Substitutions in a minibinder against a deazaflavin-dependent oxidoreductase

We start with a minibinder of 85 residues, folded into four helices and lying against a helix near the N-terminus of its target, a deazaflavin-dependent oxidoreductase of the nitroreductase family from the Terrabacteria group. Every structure and every judgment of binding here is a computed prediction, untested by experiment.

The target sequence: MTHGNSRPSGFERFANKLVGRLVALGVGPRSMRSLSVRGRSSGKWYSSPVNLLELNGTRYLLAPRGTTQWVRNLRAAGSGELRRGKFVETFQAVELPDEAKPVIMQSYLQRWHSQVKQFFPGLDASSSLDELLARAGDYPVFELS

The starting design: MRRRRLSREEQFRRAARAARRLLRRRGIDPSRRELRDLADTIIDMYGFFSPEDVLEFADFAFAQGGPPESFDRLYREYLRARRRR

Predicted structure:
Amino acid sequence: MTHGNSRPSGFERFANKLVGRLVALGVGPRSMRSLSVRGRSSGKWYSSPVNLLELNGTRYLLAPRGTTQWVRNLRAAGSGELRRGKFVETFQAVELPDEAKPVIMQSYLQRWHSQVKQFFPGLDASSSLDELLARAGDYPVFELS
Amino acid sequence: MRRRRLSREEQFRRAARAARRLLRRRGIDPSRRELRDLADTIIDMYGFFSPEDVLEFADFAFAQGGPPESFDRLYREYLRARRRR
Repeated sequence: MTHGNSRPSGFERFANKLVGRLVALGVGPRSMRSLSVRGRSSGKWYSSPVNLLELNGTRYLLAPRGTTQWVRNLRAAGSGELRRGKFVETFQAVELPDEAKPVIMQSYLQRWHSQVKQFFPGLDASSSLDELLARAGDYPVFELS
Repeated sequence: MRRRRLSREEQFRRAARAARRLLRRRGIDPSRRELRDLADTIIDMYGFFSPEDVLEFADFAFAQGGPPESFDRLYREYLRARRRR
């Protein structure tokens, strides 16, 4: 089984919802946003907390857990909403090919490795770009505009 | 806590009070819908925490500097940290 989890526990679902609602109200680290995307089957809005990575003026979302529900929904919708307190924005998303990911993965690990290390076995902030490229297929990355 | 079987109304009042206190400390004035939604989410977690402990858990999670890698794992870490006090 490759990286990624098929279904979260009930606690995981409720905790994710709690944190997302708090972030949407402006609570929590400034890098966090409440990401809202339409469900690919239901058409309903689903929200989860994410870290918004900014690198050289461009913003990215990286999925450390792999192809989760928000990833699948974002692939299908191509757009969504980011919220933190009063700041609300819509965005368009393009999923990046593996070759474009290593620099973004490096920046992500430099900022948040301690929070996500279990999803990056054998990788850390010091991993070479070649090492990151070899693993890029495990980590969906979206460029936002 | 031996009184875990609070009425739904009492659970909501406790959850809403805790939520409003946390938001007020941060200068946040939620709409009625926002407060109700947050309180409902806190109540959904009563099987795991009291209302006050739910918000303490959220603060613990935010102290990690980003979205937690796994809330199940973070919950176990939180419980361990609580026992040390």

That target helix presents a hydrophobic face, including F11, F14, L18, V19 and L22. The binder's second helix runs along it, with binder D37 forming a salt bridge to target R21. Binder F62, on the third helix, settles where the target helix turns into a loop, and the fourth helix reaches across to target R65, Q118 and F119. Each trial alters the best design so far, which we call the parent sequence.

1. We begin with E34F and Y75R together, and the result is a large predicted loss. Position 34 still rests on target L25 and position 75 on target F11, but the salt bridge from binder D37 to target R21 disappears, and binder L22 leaves target V27. Arginine may be a poorer partner for F11 than an aromatic ring, though we cannot separate the two substitutions.

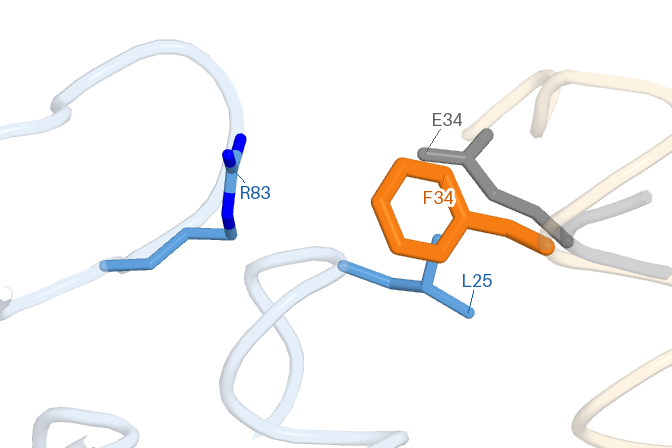
E34F with target L25 and R83, showing the old side chain in gray, the new one in orange and the target's residues in blue. These views use one predicted model apiece and draw its polar contacts as dashes; a bond that most other predictions lack is treated as absent in the text.

2. E34R, on its own, is predicted to bind worse. The arginine keeps the contact with target L25, yet binder L22, L23 and D37 lose their packing against target V27, L25 and R21, respectively. Reversing a charge in this arginine-rich part of the binder may unsettle its neighbours.

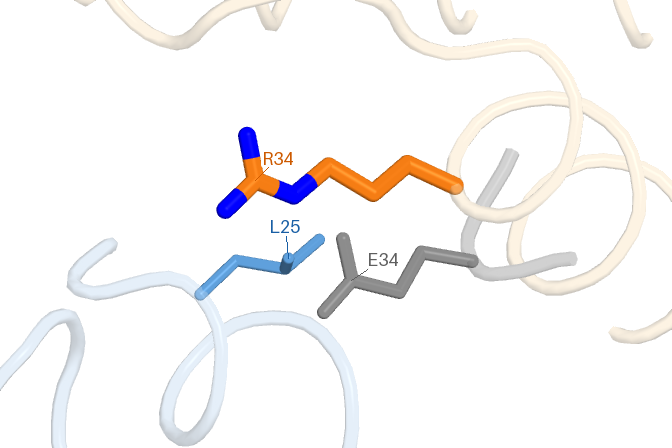
E34R beside target L25.

3. Pairing L38F with E69I is expected to hurt badly. In the parent sequence, L38 on the second helix meets target L22, while E69 on the fourth contacts target R65, Q118 and F119. The variant cannot be placed reliably on the target, so crowding by the ring and loss of the acid are both only guesses.

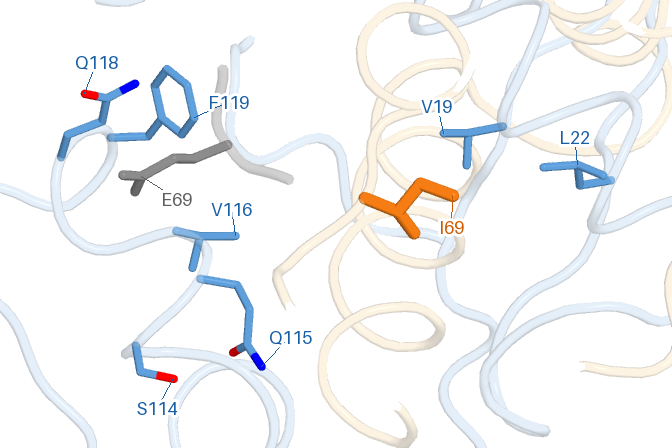
E69I laid onto the parent sequence's pose, with target residues including Q115, V116, Q118 and F119.

4. With R26Q and L38R, the prediction is a large loss. The original side chains lie against target V27 and L22, respectively, and no dependable arrangement emerges once they are replaced. Pushing a charge against a leucine is a plausible cost at position 38, but that substitution is not tested alone.

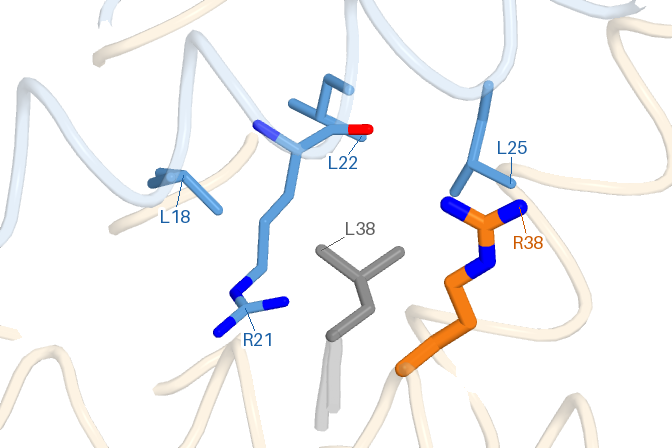
L38R laid onto the parent sequence's pose, near target L18, R21, L22 and L25.

5. R26E leaves predicted binding about the same. Glutamate leans on target V27 from the first helix just as arginine does, which suggests that this contact uses the carbon stem of the side chain and cares little about its charge. We keep R26, and the starting design is still the parent sequence.

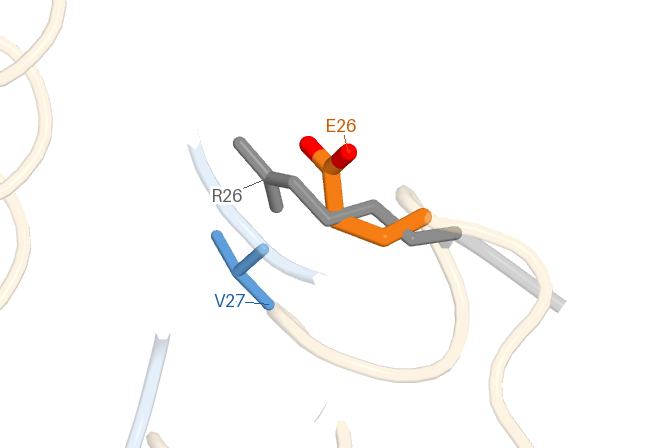
R26E next to target V27.

6. F71L and D72L, neighbours on the fourth helix, bring a predicted gain. L71 keeps target A15, N16 and V19 while giving up F11 and E12. L72 now covers those two, along with target R7 and P8, at the price of the aspartate's hydrogen bonds to target S9 and E12. That aspartate also sits close to the like charge of E12, so trading repulsion for nonpolar packing may explain the result, although the credit belongs to the pair. Both enter the parent sequence.

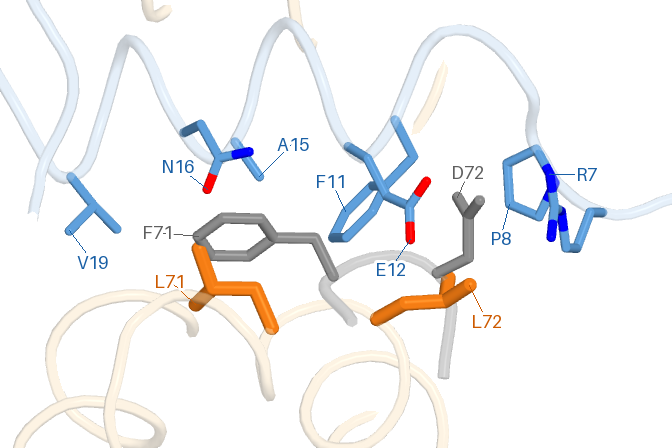
F71L and D72L among target R7, P8, F11, E12, A15, N16 and V19.

7. Q64K, at the end of the third helix, is predicted to bind better. Both the old and the new residue only graze target Q115. The differences appear elsewhere: binder R73 gains a hydrogen bond to the backbone of Q115, and binder F48 reaches target F14. The benefit therefore seems indirect, and we carry K64 forward.

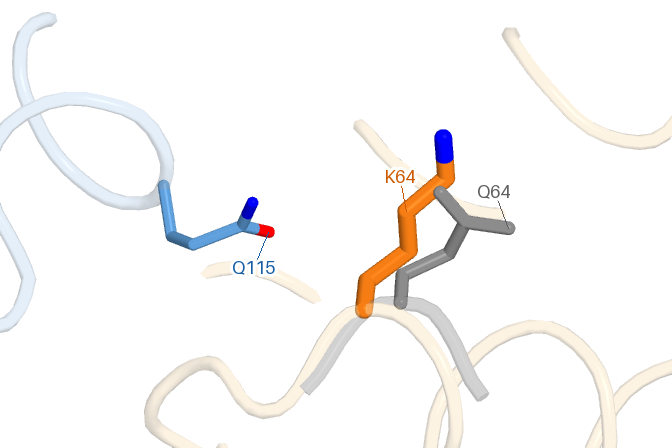
Q64K beside target Q115.

8. Next is L74N, which is expected to hurt. Position 74 hardly meets target Q115 with either side chain, but the new R73 hydrogen bond and F48 contact both go, as does the packing of binder T41 on target R21. Binder R73 also ends up near the positive charge of target K117. Perhaps the leucine holds the fourth helix in position within the binder.

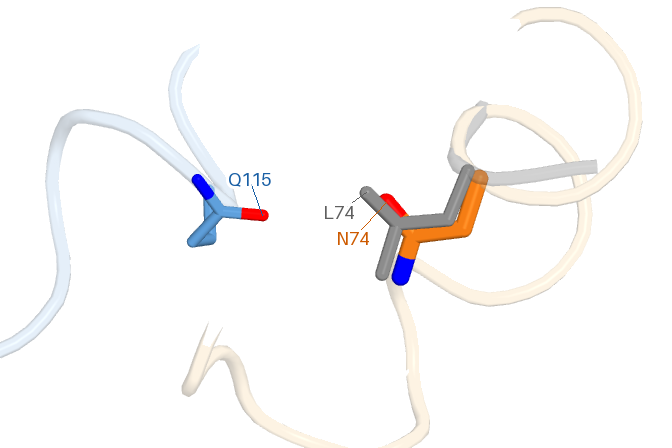
L74N with target Q115.

9. A large predicted loss follows from I42N with D44S. In the parent sequence, these second-helix residues brush target L18 and lie against target F14, respectively. The variant has no trustworthy placement to examine. A polar residue at 42 might weaken the binder's own core, but either substitution could be responsible.

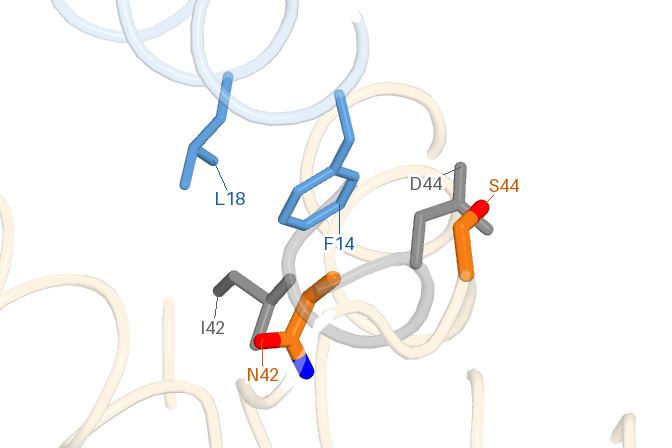
D44S and I42N with target F14 and L18.

10. A58S is predicted to bind far worse. Alanine and serine alike make only glancing contact with target L22. Around them, binder L22 moves from target V27 to target L22, and binder P67 and S70 stop packing against target N51 and Q115. The added hydroxyl may be unwelcome in tight, nonpolar surroundings, though the contacts hardly explain so large an effect.

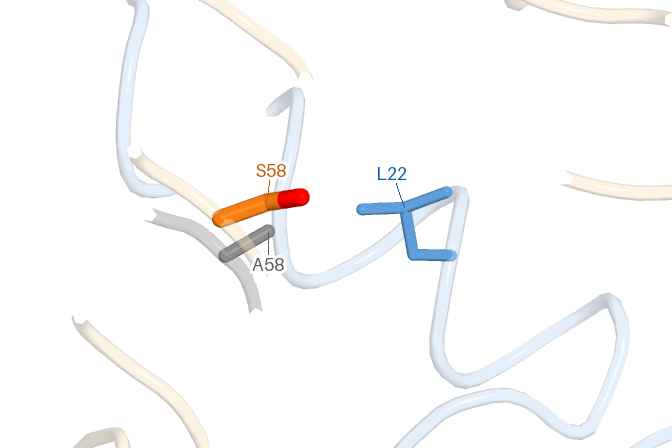
A58S near target L22.

11. Combining E34M with G66N gives a large predicted loss. In the parent sequence, E34 touches target L25, and G66, in the loop before the fourth helix, skims target M32, N51, W112 and Q115. The variant finds no convincing fit. That loop may need glycine's small size or backbone freedom, but the earlier variants at position 34 also fare poorly.

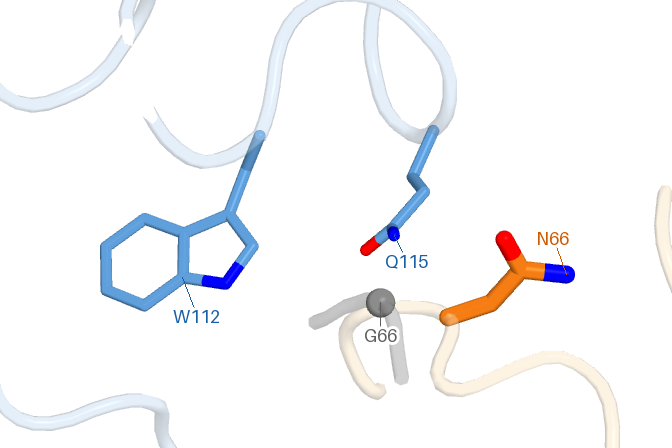
G66N beside target W112 and Q115.

12. We return to position 64 with K64L, and it is expected to hurt greatly. Binder L64 and S70 each gain a backbone-mediated hydrogen bond with target Q115, while binder R73 loses both its hydrogen bonds and its packing there. Together with trial 7, this suggests that lysine favors an arrangement in which R73 engages Q115, and that the replacement bonds do not compensate.

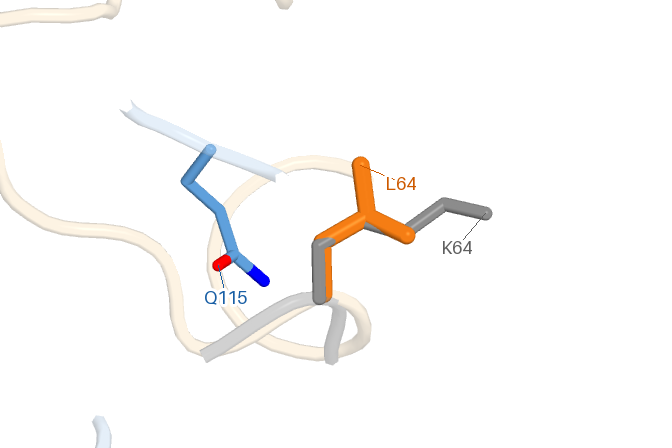
K64L next to target Q115.

13. The variant carrying E69L and Y75F is predicted to bind much worse. Beforehand, E69 lies against target P64, R65 and F119, and Y75 against target F11; afterwards, the binder's position is uncertain. As in trial 3, a hydrophobic residue replaces an acid near R65, which may remove a useful attraction. Both times, however, a second substitution clouds the reading.

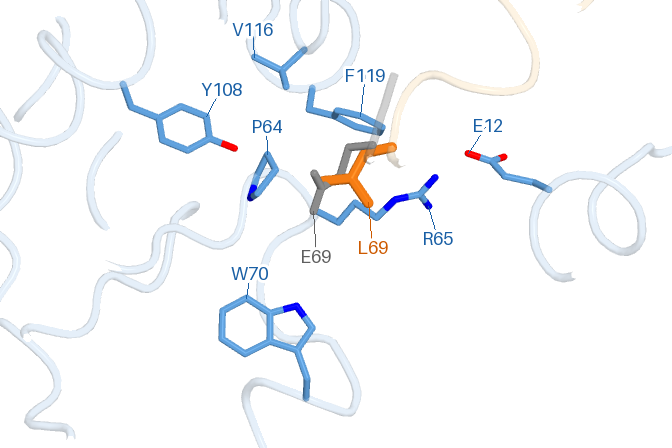
E69L with target residues including P64, R65, Y108 and F119.

14. For L23M with D44E, we get a predicted loss. Locally, both add something: M23 extends from target L25 to V27 as well, and E44 keeps target F14 while forming a salt bridge to target K17. But binder L22 loses V27 and binder F48 loses F14, so the longer side chains may simply displace their neighbours.

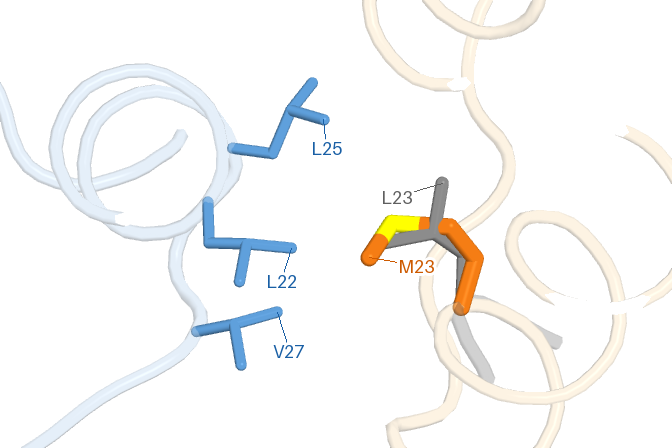
L23M among target L22, L25 and V27.

15. F62H and G66A together are expected to hurt severely. In the parent sequence, F62 nestles among target V19, L22, V23, V27, G28 and P29, while G66 makes only light contacts. No credible bound arrangement is found for the variant. A polar ring seems ill suited to that nonpolar hollow, and alanine could also strain the binder's loop.

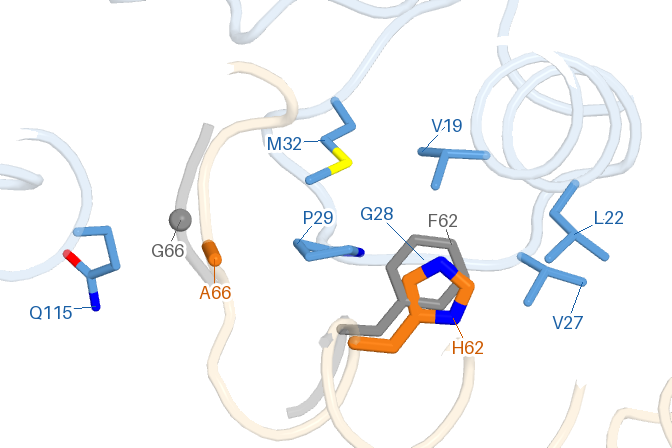
F62H and G66A with target V19, L22, V27, G28, P29, M32 and Q115.

16. P68S with R76M produces a large predicted loss. P68, at the start of the fourth helix, sits against target M32, P49 and V50. In the variant the binder shifts, S68 merely grazes target R65, Q118 and F119, and binder T41, M45 and F48 lose packing along the target helix. Position 76 has no lasting target contact either way, so the rigid proline is the likelier cause, though it is not isolated.

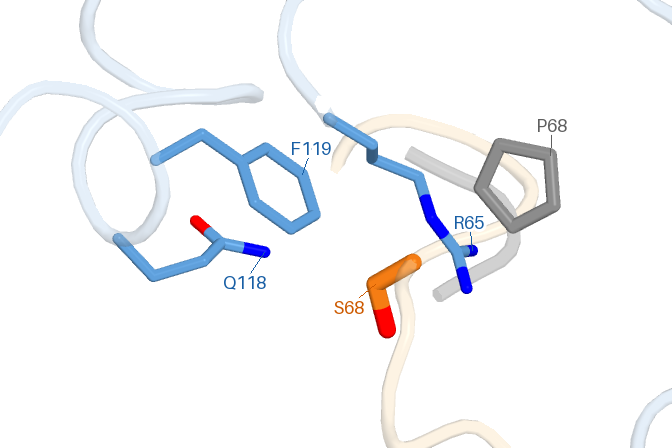
P68S, with the old binder laid onto the new pose, near target R65, Q118 and F119.

17. L22F and P67H are expected to help. Binder F22 keeps target V27 and adds target L22. At 67, proline offers only packing, against target N51, W112 and V116. Histidine hydrogen bonds to target N51 and Y108, lies against W112, Q115 and V116, and adds a backbone hydrogen bond with Q115. Meanwhile, binder Y46 takes over target F11 and F14 from binder M45. A larger nonpolar ring at one site and a hydrogen-bonding ring at the other could each contribute, and both join the parent sequence.

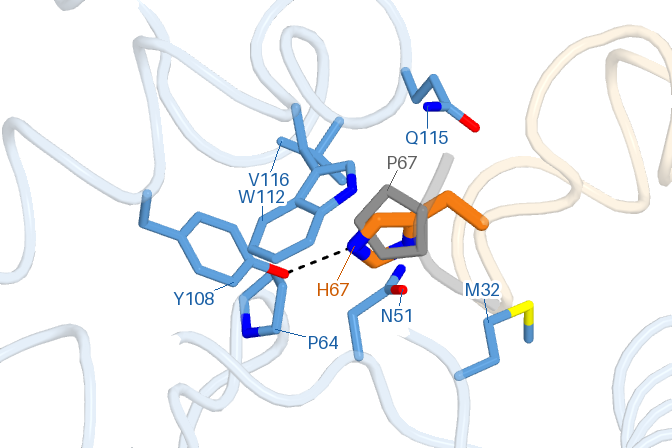
P67H with target residues including N51, Y108, W112, Q115 and V116.

18. F62H, this time alone, is predicted to bind far worse. Histidine retains target G28 and P29 but lets go of V19, L22, V23 and V27, and farther away binder Y46 slips off target G10 and F11. Here one substitution accounts for the outcome, probably because the smaller, more polar ring cannot match phenylalanine against those aliphatic side chains.

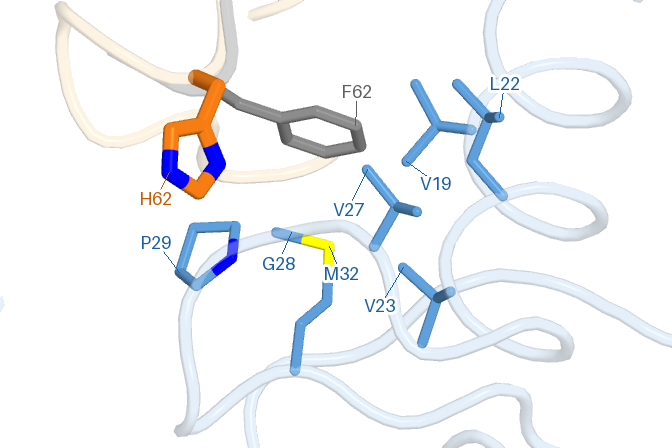
F62H among target V19, L22, V23, V27, G28, P29 and M32.

The best design overall is the one from trial 17, carrying L22F, Q64K, P67H, F71L and D72L. It is predicted to bind far better than the starting design, and its interface is modelled with confidence.

The final sequence: MRRRRLSREEQFRRAARAARRFLRRRGIDPSRRELRDLADTIIDMYGFFSPEDVLEFADFAFAKGGHPESLLRLYREYLRARRRR

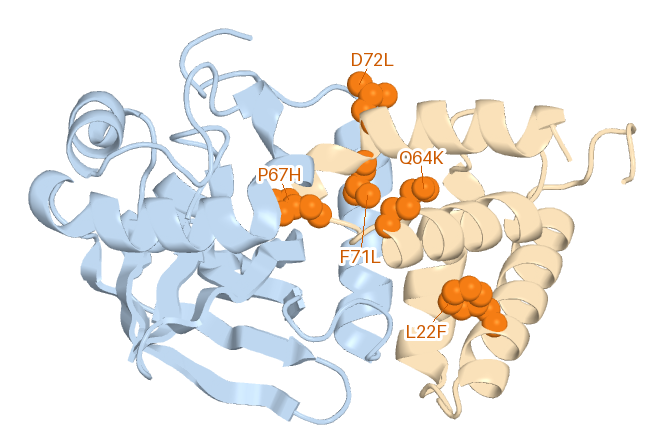
The whole final complex, with the target in pale blue, the binder in pale orange and the side chains that differ from the start as orange spheres.

So what does this target want from a binder? The predictions favor hydrophobic cover along its N-terminal helix and the loop that follows. The clearest case is phenylalanine at binder position 62, with F22 and L38 joining it around target L22. Binder L71 and L72, favored as a pair, continue that cover and leave no acid at 72 facing target E12, while the binder's aromatic Y46, F48, F57 and Y75 gather around target F11.

At the more polar sites, the predictions favor matched partners: binder D37 opposite target R21, binder E69 in a salt bridge with target R65, and binder H67 bonding to target N51 and Y108. Lysine is preferred at binder position 64, apparently because it helps R73 reach target Q115. Alanine is best kept at 58 and leucine at 74, and, on evidence from paired substitutions only, glycine at 66 and proline at 68.

The predictions argue against the polar replacements tried at binder positions 58, 62 and 74, and against reversing the charge at 34, although 26 tolerates a reversal. They also caution against trusting a new hydrogen bond or salt bridge when established contacts are lost around it.